Client: The target is the co-chaperonin GroES from Streptococcus equi subsp. equi: MLKPLGDRVVLKFEAEKEQTVGGFVLAASHKEATKVGTVVAVSETGIRTITGDIVPPSVAVGDKVLVEYGSGLEVKDGDQELVICREADILAVLA

The starting antibody Fv, numbered sequentially along each chain (heavy, HC; light, LC), is: VH: QITLKESGPTLVKPTQTLTLTCTFSGFSLTTDVVSVSWIRQPPGKALEWLALIEGDDDKYNNPSLKSRLTVTKDTSKNQVVLTMTNMDPVDTATYYCARSGLQGGLKYWGQGTLVTVSS VL: DIQMTQSPSSLSTSVGDRVTITCRASQGINRSLAWYQQKPGKAPKLLIYEASHLQSGVASRFSGSGSGTDFTFTISSLQPEDVATYFCQQDFEYPPTFGQGTKLEIK

Modelled complex:
Amino acid sequence: MLKPLGDRVVLKFEAEKEQTVGGFVLAASHKEATKVGTVVAVSETGIRTITGDIVPPSVAVGDKVLVEYGSGLEVKDGDQELVICREADILAVLA
Amino acid sequence: QITLKESGPTLVKPTQTLTLTCTFSGFSLTTDVVSVSWIRQPPGKALEWLALIEGDDDKYNNPSLKSRLTVTKDTSKNQVVLTMTNMDPVDTATYYCARSGLQGGLKYWGQGTLVTVSS
Amino acid sequence: DIQMTQSPSSLSTSVGDRVTITCRASQGINRSLAWYQQKPGKAPKLLIYEASHLQSGVASRFSGSGSGTDFTFTISSLQPEDVATYFCQQDFEYPPTFGQGTKLEIK
Repeated sequence: MLKPLGDRVVLKFEAEKEQTVGGFVLAASHKEATKVGTVVAVSETGIRTITGDIVPPSVAVGDKVLVEYGSGLEVKDGDQELVICREADILAVLA
Repeated sequence: QITLKESGPTLVKPTQTLTLTCTFSGFSLTTDVVSVSWIRQPPGKALEWLALIEGDDDKYNNPSLKSRLTVTKDTSKNQVVLTMTNMDPVDTATYYCARSGLQGGLKYWGQGTLVTVSS
Repeated sequence: DIQMTQSPSSLSTSVGDRVTITCRASQGINRSLAWYQQKPGKAPKLLIYEASHLQSGVASRFSGSGSGTDFTFTISSLQPEDVATYFCQQDFEYPPTFGQGTKLEIK
């Protein structure tokens, strides 16, 4: 399991579908500008501020989050393909 | 390490059906987060995307080739299969299989296989 | 289908020179554009995805920019190993389409 440091968060992306017609899945007409991921790891300690305070992560494991396509770095953790990004890359937490 | 490799006949006669197999390793095609695509390149020409398949059997064919293409997978063998009917000399090309990255582009490519269509 | 128009079609320049290749989409594709390098007899190699994101393991002299319809690929200082054909590709909608390529040579 990757353990991100500081303001980094590990995401797993979700499938982007879908509709079926006559047993065929229709592809989306075009790529969205954003992507939904699930948080699978956060920094245990968060960020130390300039005054020495510790700011905990703003998201939690299990949260669904919205990011711009291309955000972060693709990484492997065992057989899983994940993305490590900064908290600032997260646009919103979805309800 | 992720790899893909194309296999199949290198010479096909006009009107015959081409069947190509992409054998891959280092990942499983079990979700629709990534896809495996077939792409061809006629000698000296631009790349043309043919089809893709995802882990949940979602698939899409290039409309310009319509019903000539069928793409399937065999998850137990880590294989994706392209079938292309009614081959013609203009279909002579190097055929590649490639896997998408998580967020764009075709990140992993096979070495390609040249298929020549001639009588 | 979205047409991708590359320019120039070929380019001959010197080691150390800055190289610029442009790609224009026939309609808006946001940032859904990739750049590939292809050497003779080899498969394409992904260099840049989402217009400006450098693929892991790709040298930092390569960069990309643009959004909408106009995109630029840059090599900041040409190296001998960069002799290749370069392609853009949109993955905004099906079918993904490629530019015709830019053949880059050294004088």

All structures and binding effects here are computed, not measured.

What does HC V33P + HC Q103M + LC N30R do?

Consultant: It is predicted to boost binding and becomes the current lead. HC Met103 gives up glutamine's hydrogen bonds to the target backbone at Gly70 and Ser71, but adds packing against Tyr69 and Val83 and a backbone bond to Lys31. LC Arg30 bonds to target Lys31's backbone and rests on Ala33, residues that asparagine only grazes. HC Pro33, like valine, sits against target Phe13 and Glu14. Nonpolar packing and longer reach may both help, but their effects cannot be separated.

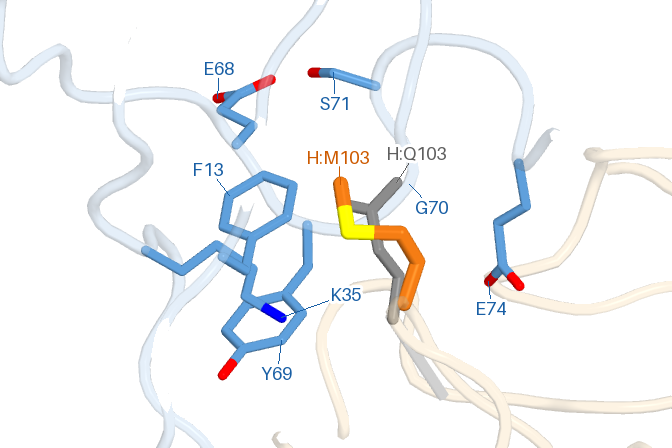
HC Q103M, with the old side chain gray, the new one orange, and target residues including Phe13, Tyr69 and Gly70 blue. These views use one predicted model apiece and draw its polar contacts as dashes; the text follows the consensus of the predictions, so the two can differ.

Client: How about HC Y60M + HC R99N?

Consultant: This candidate is far less likely to bind, by the model, and cannot be placed reliably on the target. In the current lead, HC Arg99 forms a salt bridge with target Glu81, while HC Tyr60 has no lasting contact. The lost charge is therefore the likelier cause.

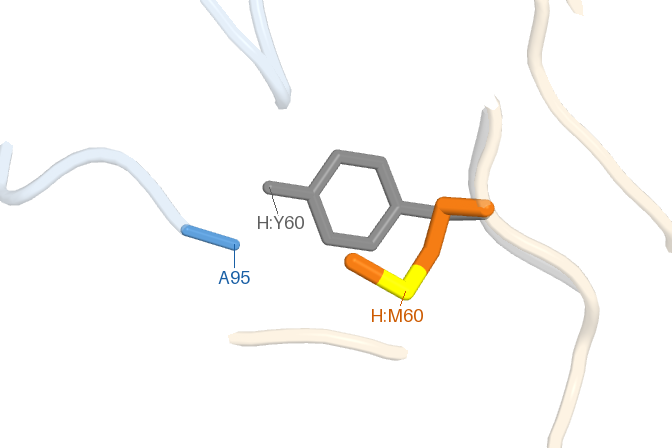
HC Y60M and target Ala95, with the previous binder overlaid on the new pose.

Client: And LC F92Y?

Consultant: Predicted binding is essentially unchanged, so phenylalanine stays. Tyrosine keeps the packing against target His30 and the backbone pairing with Lys31, and adds a hydrogen bond to His30. Losses elsewhere, including LC Arg30's contacts, may offset that gain.

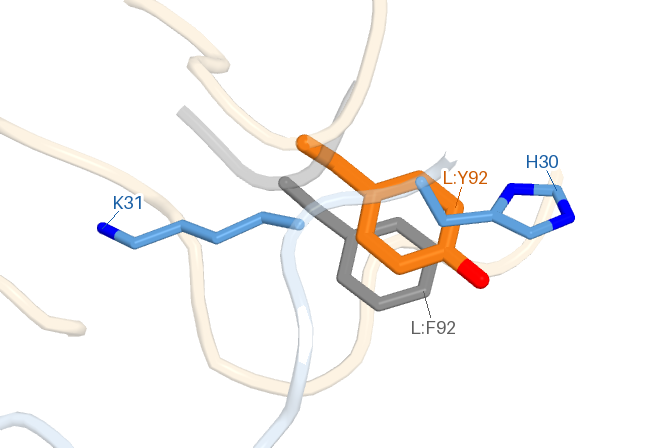
LC F92Y beside target His30 and Lys31.

Client: What happens with LC H53N?

Consultant: It is expected to be a slightly stronger binder and is carried forward. Asparagine keeps this CDR-L2 position's hydrogen bond to the backbone of target Gly70 without histidine's packing, suggesting the ring is dispensable. Elsewhere, HC Lys107 gains a salt bridge with target Glu81.

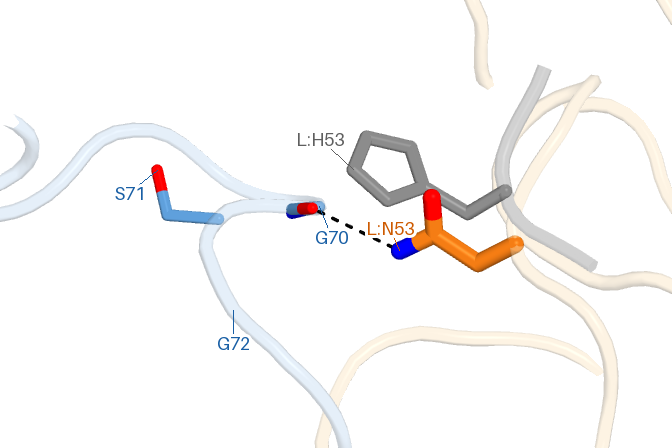
LC H53N with target Gly70, Ser71 and Gly72.

Client: What about HC T30V?

Consultant: It is predicted to diminish binding slightly and is dropped. Either side chain only brushes target Ala15. HC Asp56 and Asp58 now lie near target Glu18, so repulsion between negative charges could be an indirect cost.

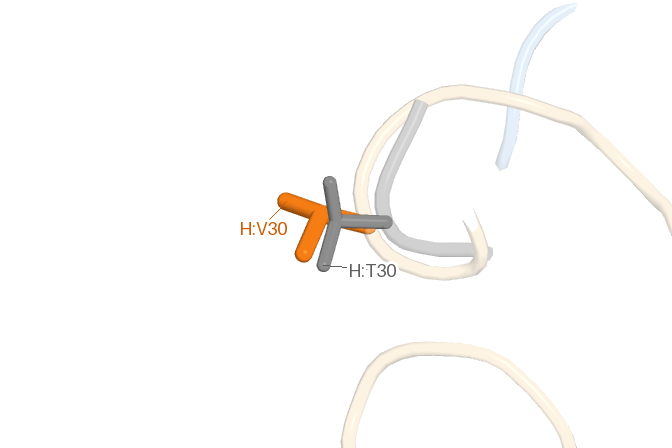
HC T30V, with no target residue close enough to draw.

Client: How does HC Y60E + LC P96F fare?

Consultant: By the model, it is slightly more likely to bind, and both substitutions join the current lead. Neither position touches the target consistently, before or after. LC Arg31 gains a hydrogen bond to target Tyr69's backbone, while HC Thr31 loses its backbone bond with target Ala15. These contacts do not clearly explain the gain.

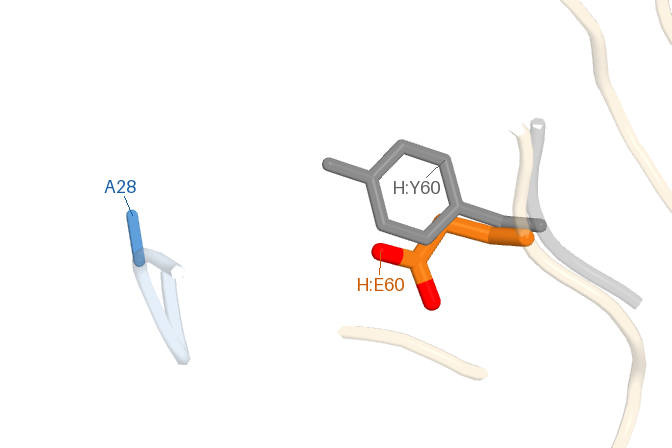
HC Y60E with target Ala28.

Client: And LC R30S?

Consultant: A weaker binder is expected, so arginine stays. Serine appears too short to reach target Lys31's backbone or Ala33, and those contacts vanish. HC Met103's bond to target Lys31 and LC Phe92's packing against target His30 also go, suggesting that arginine helps hold this target loop for other binder residues.

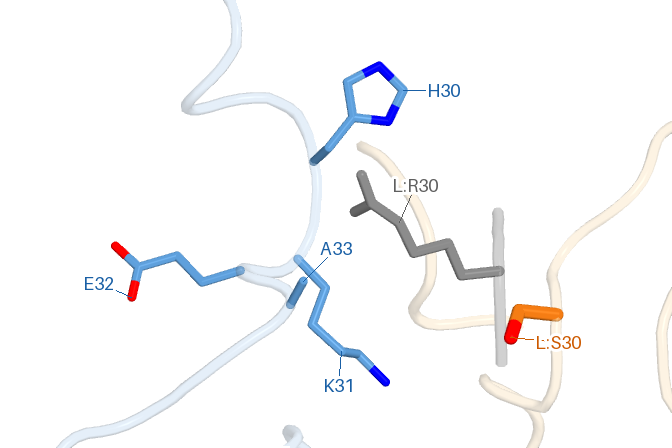
LC R30S beside the target stretch from His30 to Ala33.

Client: What comes of HC R99F + HC G104E + LC E50Q?

Consultant: The combination is predicted to diminish binding greatly and is set aside. No dependable bound arrangement emerges. It removes the charges that pair HC Arg99 with target Glu81 and LC Glu50 with target Lys31, and replaces a glycine near target Glu74 with an acidic residue. Any of these could hurt.

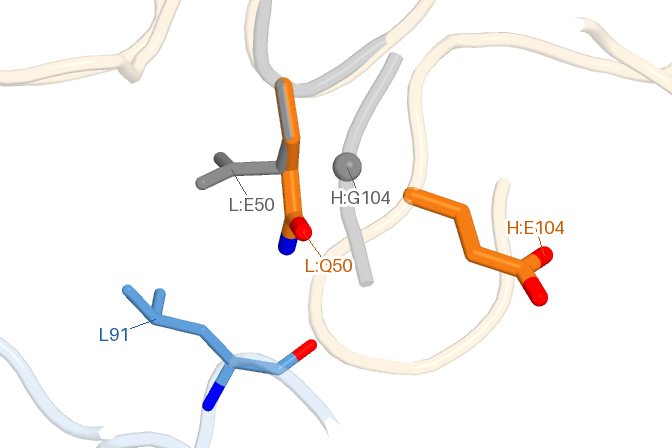
LC E50Q + HC G104E and target Leu91, with the previous binder overlaid on the new pose.

Client: How about HC P33L + LC R30Y?

Consultant: This is expected to be a much weaker binder, and the current lead stands. HC Leu33 keeps proline's contacts and also reaches target Ala15 and Lys35, but HC Met103 loses its packing against that lysine. LC Tyr30 lacks arginine's hold on target Lys31 and Ala33. That loss may contribute, as may leucine competing with methionine for space; a broader footprint at one position need not help overall.

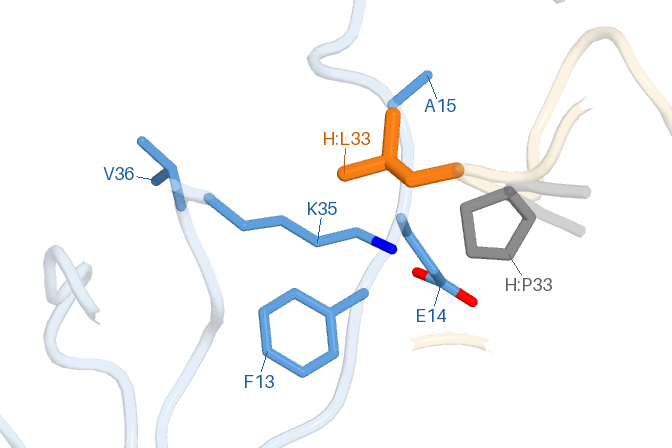
HC P33L among target Phe13, Glu14, Ala15 and Lys35.

Client: What does LC F92L do?

Consultant: It makes binding less likely, by the model, and is not kept. The backbone bond with target Lys31 survives, but packing against His30 disappears. Since tyrosine is tolerated here, a flat aromatic ring probably suits that histidine better than a branched side chain does.

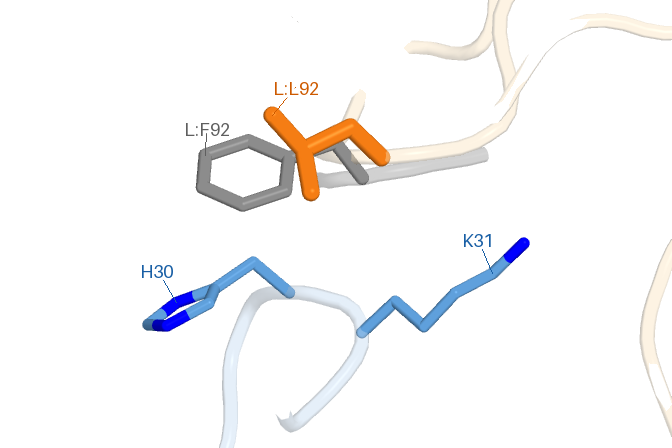
LC F92L next to target His30 and Lys31.

Client: And LC R31H?

Consultant: Predicted binding stays about level, and arginine remains. Histidine loses the hydrogen bond to target Tyr69's backbone, while HC Asp56 gains a salt bridge with target Lys17. Either the lost bond matters little or the new pairing compensates.

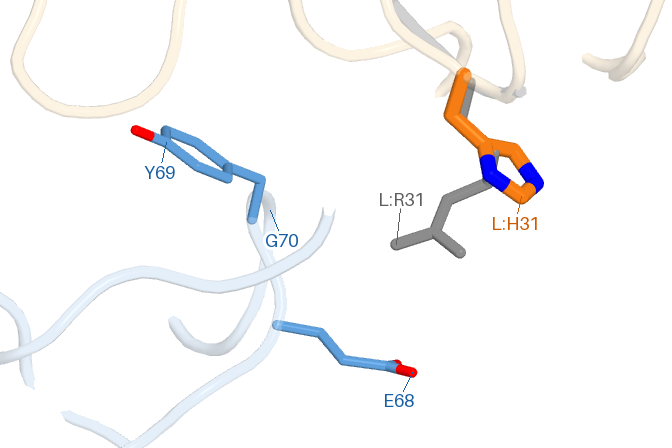
LC R31H with target Glu68, Tyr69 and Gly70.

Client: What about HC M103Q + LC F92L + LC E93Q?

Consultant: Together they are predicted to diminish binding, so none is adopted. HC Gln103 recovers its bonds to the target backbone at Gly70 and Ser71 but loses Val83 and Lys31. In CDR-L3, Leu92 and Gln93 merely skim target His30. LC F92L is unfavorable alone, so the share of the other substitutions is unclear.

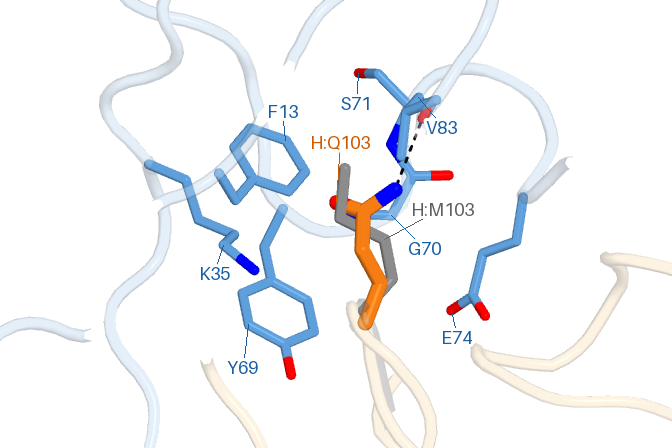
HC M103Q amid target residues including Phe13, Gly70, Ser71 and Val83.

Client: How does HC P33N + LC R30M + LC Y94L compare?

Consultant: It is expected to be a weaker binder than the current lead, which stays. HC Asn33 adds a backbone bond with target Phe13, and LC Leu94 only grazes target Ala28 and Ser29. LC Met30 still lies against target Ala33, but its side chain cannot donate a hydrogen bond to Lys31. CDR-H3 also loses backbone bonds to target Lys31 and Glu74. Those losses plausibly outweigh the gains.

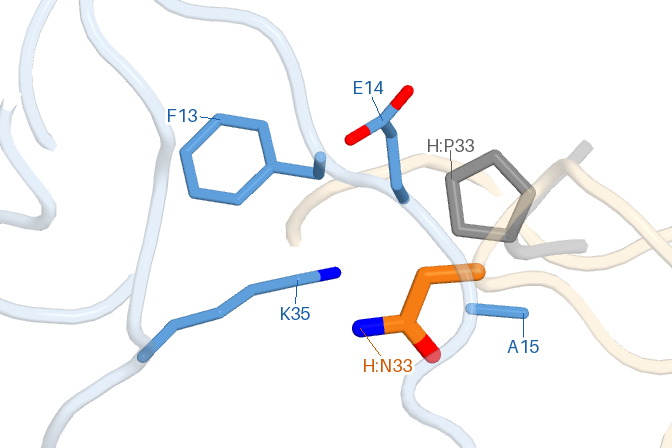
HC P33N with target Phe13, Glu14, Ala15 and Lys35.

Client: And HC T30F + LC R30H?

Consultant: The model makes this candidate far less likely to bind, and it is discarded. HC Phe30 gains packing against target Lys17, but LC His30 loses touch with target Lys31 and Ala33. That echoes the other replacements of LC Arg30, although the phenylalanine may add a penalty of its own.

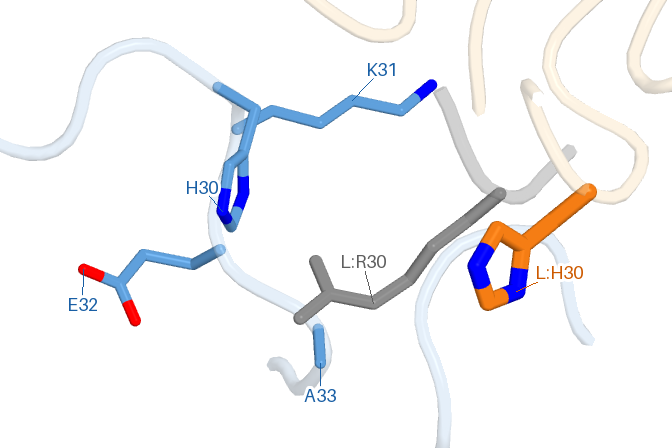
LC R30H alongside target His30, Lys31, Glu32 and Ala33.

Client: What happens with HC M103Y?

Consultant: It is predicted to diminish binding, with some doubt, so methionine stays. Tyrosine keeps methionine's packing partners, adds target Ser71 and Glu74, and bonds to Ser71's backbone. However, the bond to target Lys31 goes, as does HC Leu102's to target Lys35. The rigid ring may shift CDR-H3 where flexible methionine fits more easily.

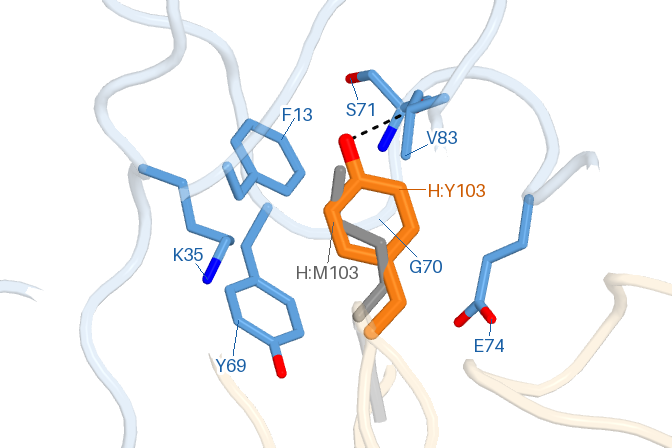
HC M103Y among target residues including Phe13, Lys35, Ser71 and Glu74.

Client: Which design comes out best overall?

Consultant: The one carrying HC V33P + HC Y60E + HC Q103M + LC N30R + LC H53N + LC P96F. It is expected to be a much stronger binder than the starting Fv, with moderate confidence in its modelled interface.

Its sequence is: VH: QITLKESGPTLVKPTQTLTLTCTFSGFSLTTDPVSVSWIRQPPGKALEWLALIEGDDDKENNPSLKSRLTVTKDTSKNQVVLTMTNMDPVDTATYYCARSGLMGGLKYWGQGTLVTVSS VL: DIQMTQSPSSLSTSVGDRVTITCRASQGIRRSLAWYQQKPGKAPKLLIYEASNLQSGVASRFSGSGSGTDFTFTISSLQPEDVATYFCQQDFEYPFTFGQGTKLEIK

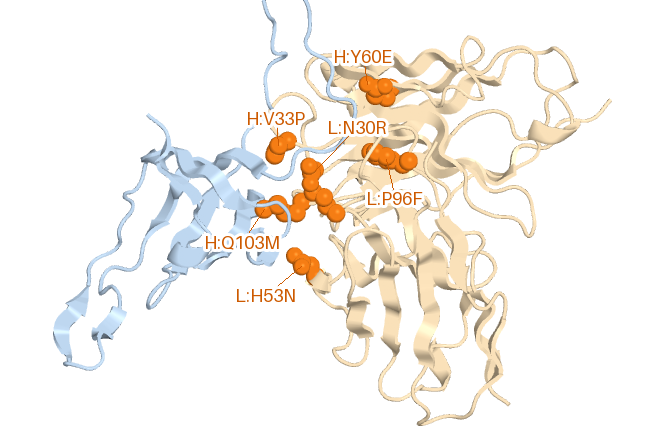
The whole final complex, with the target pale blue, the binder pale orange and side chains that differ from the start as orange spheres.

Client: What does this target want from a binder?

Consultant: The predictions favor a light chain that holds the target loop around His30 and Lys31. That means a long hydrogen-bond donor, arginine, at LC 30, an aromatic ring at LC 92, and acidic LC Glu50 and Asp91 to pair with the lysine. A small polar residue at LC 53 suffices for target Gly70's backbone.

In CDR-H3, they favor nonpolar Leu102 and flexible Met103, the latter against target Phe13, Tyr69 and Val83. Positive HC Arg99 and Lys107 flank them and meet the target's acidic patch at Glu74 and Glu81. Compact HC Pro33 covers target Phe13 and Glu14, though its own contribution is not isolated.

The predictions argue against replacing LC Arg30, removing the ring at LC 92 and, probably, putting tyrosine at HC 103. Neutralizing HC Arg99 or LC Glu50 also looks risky, although that evidence comes only from combined substitutions.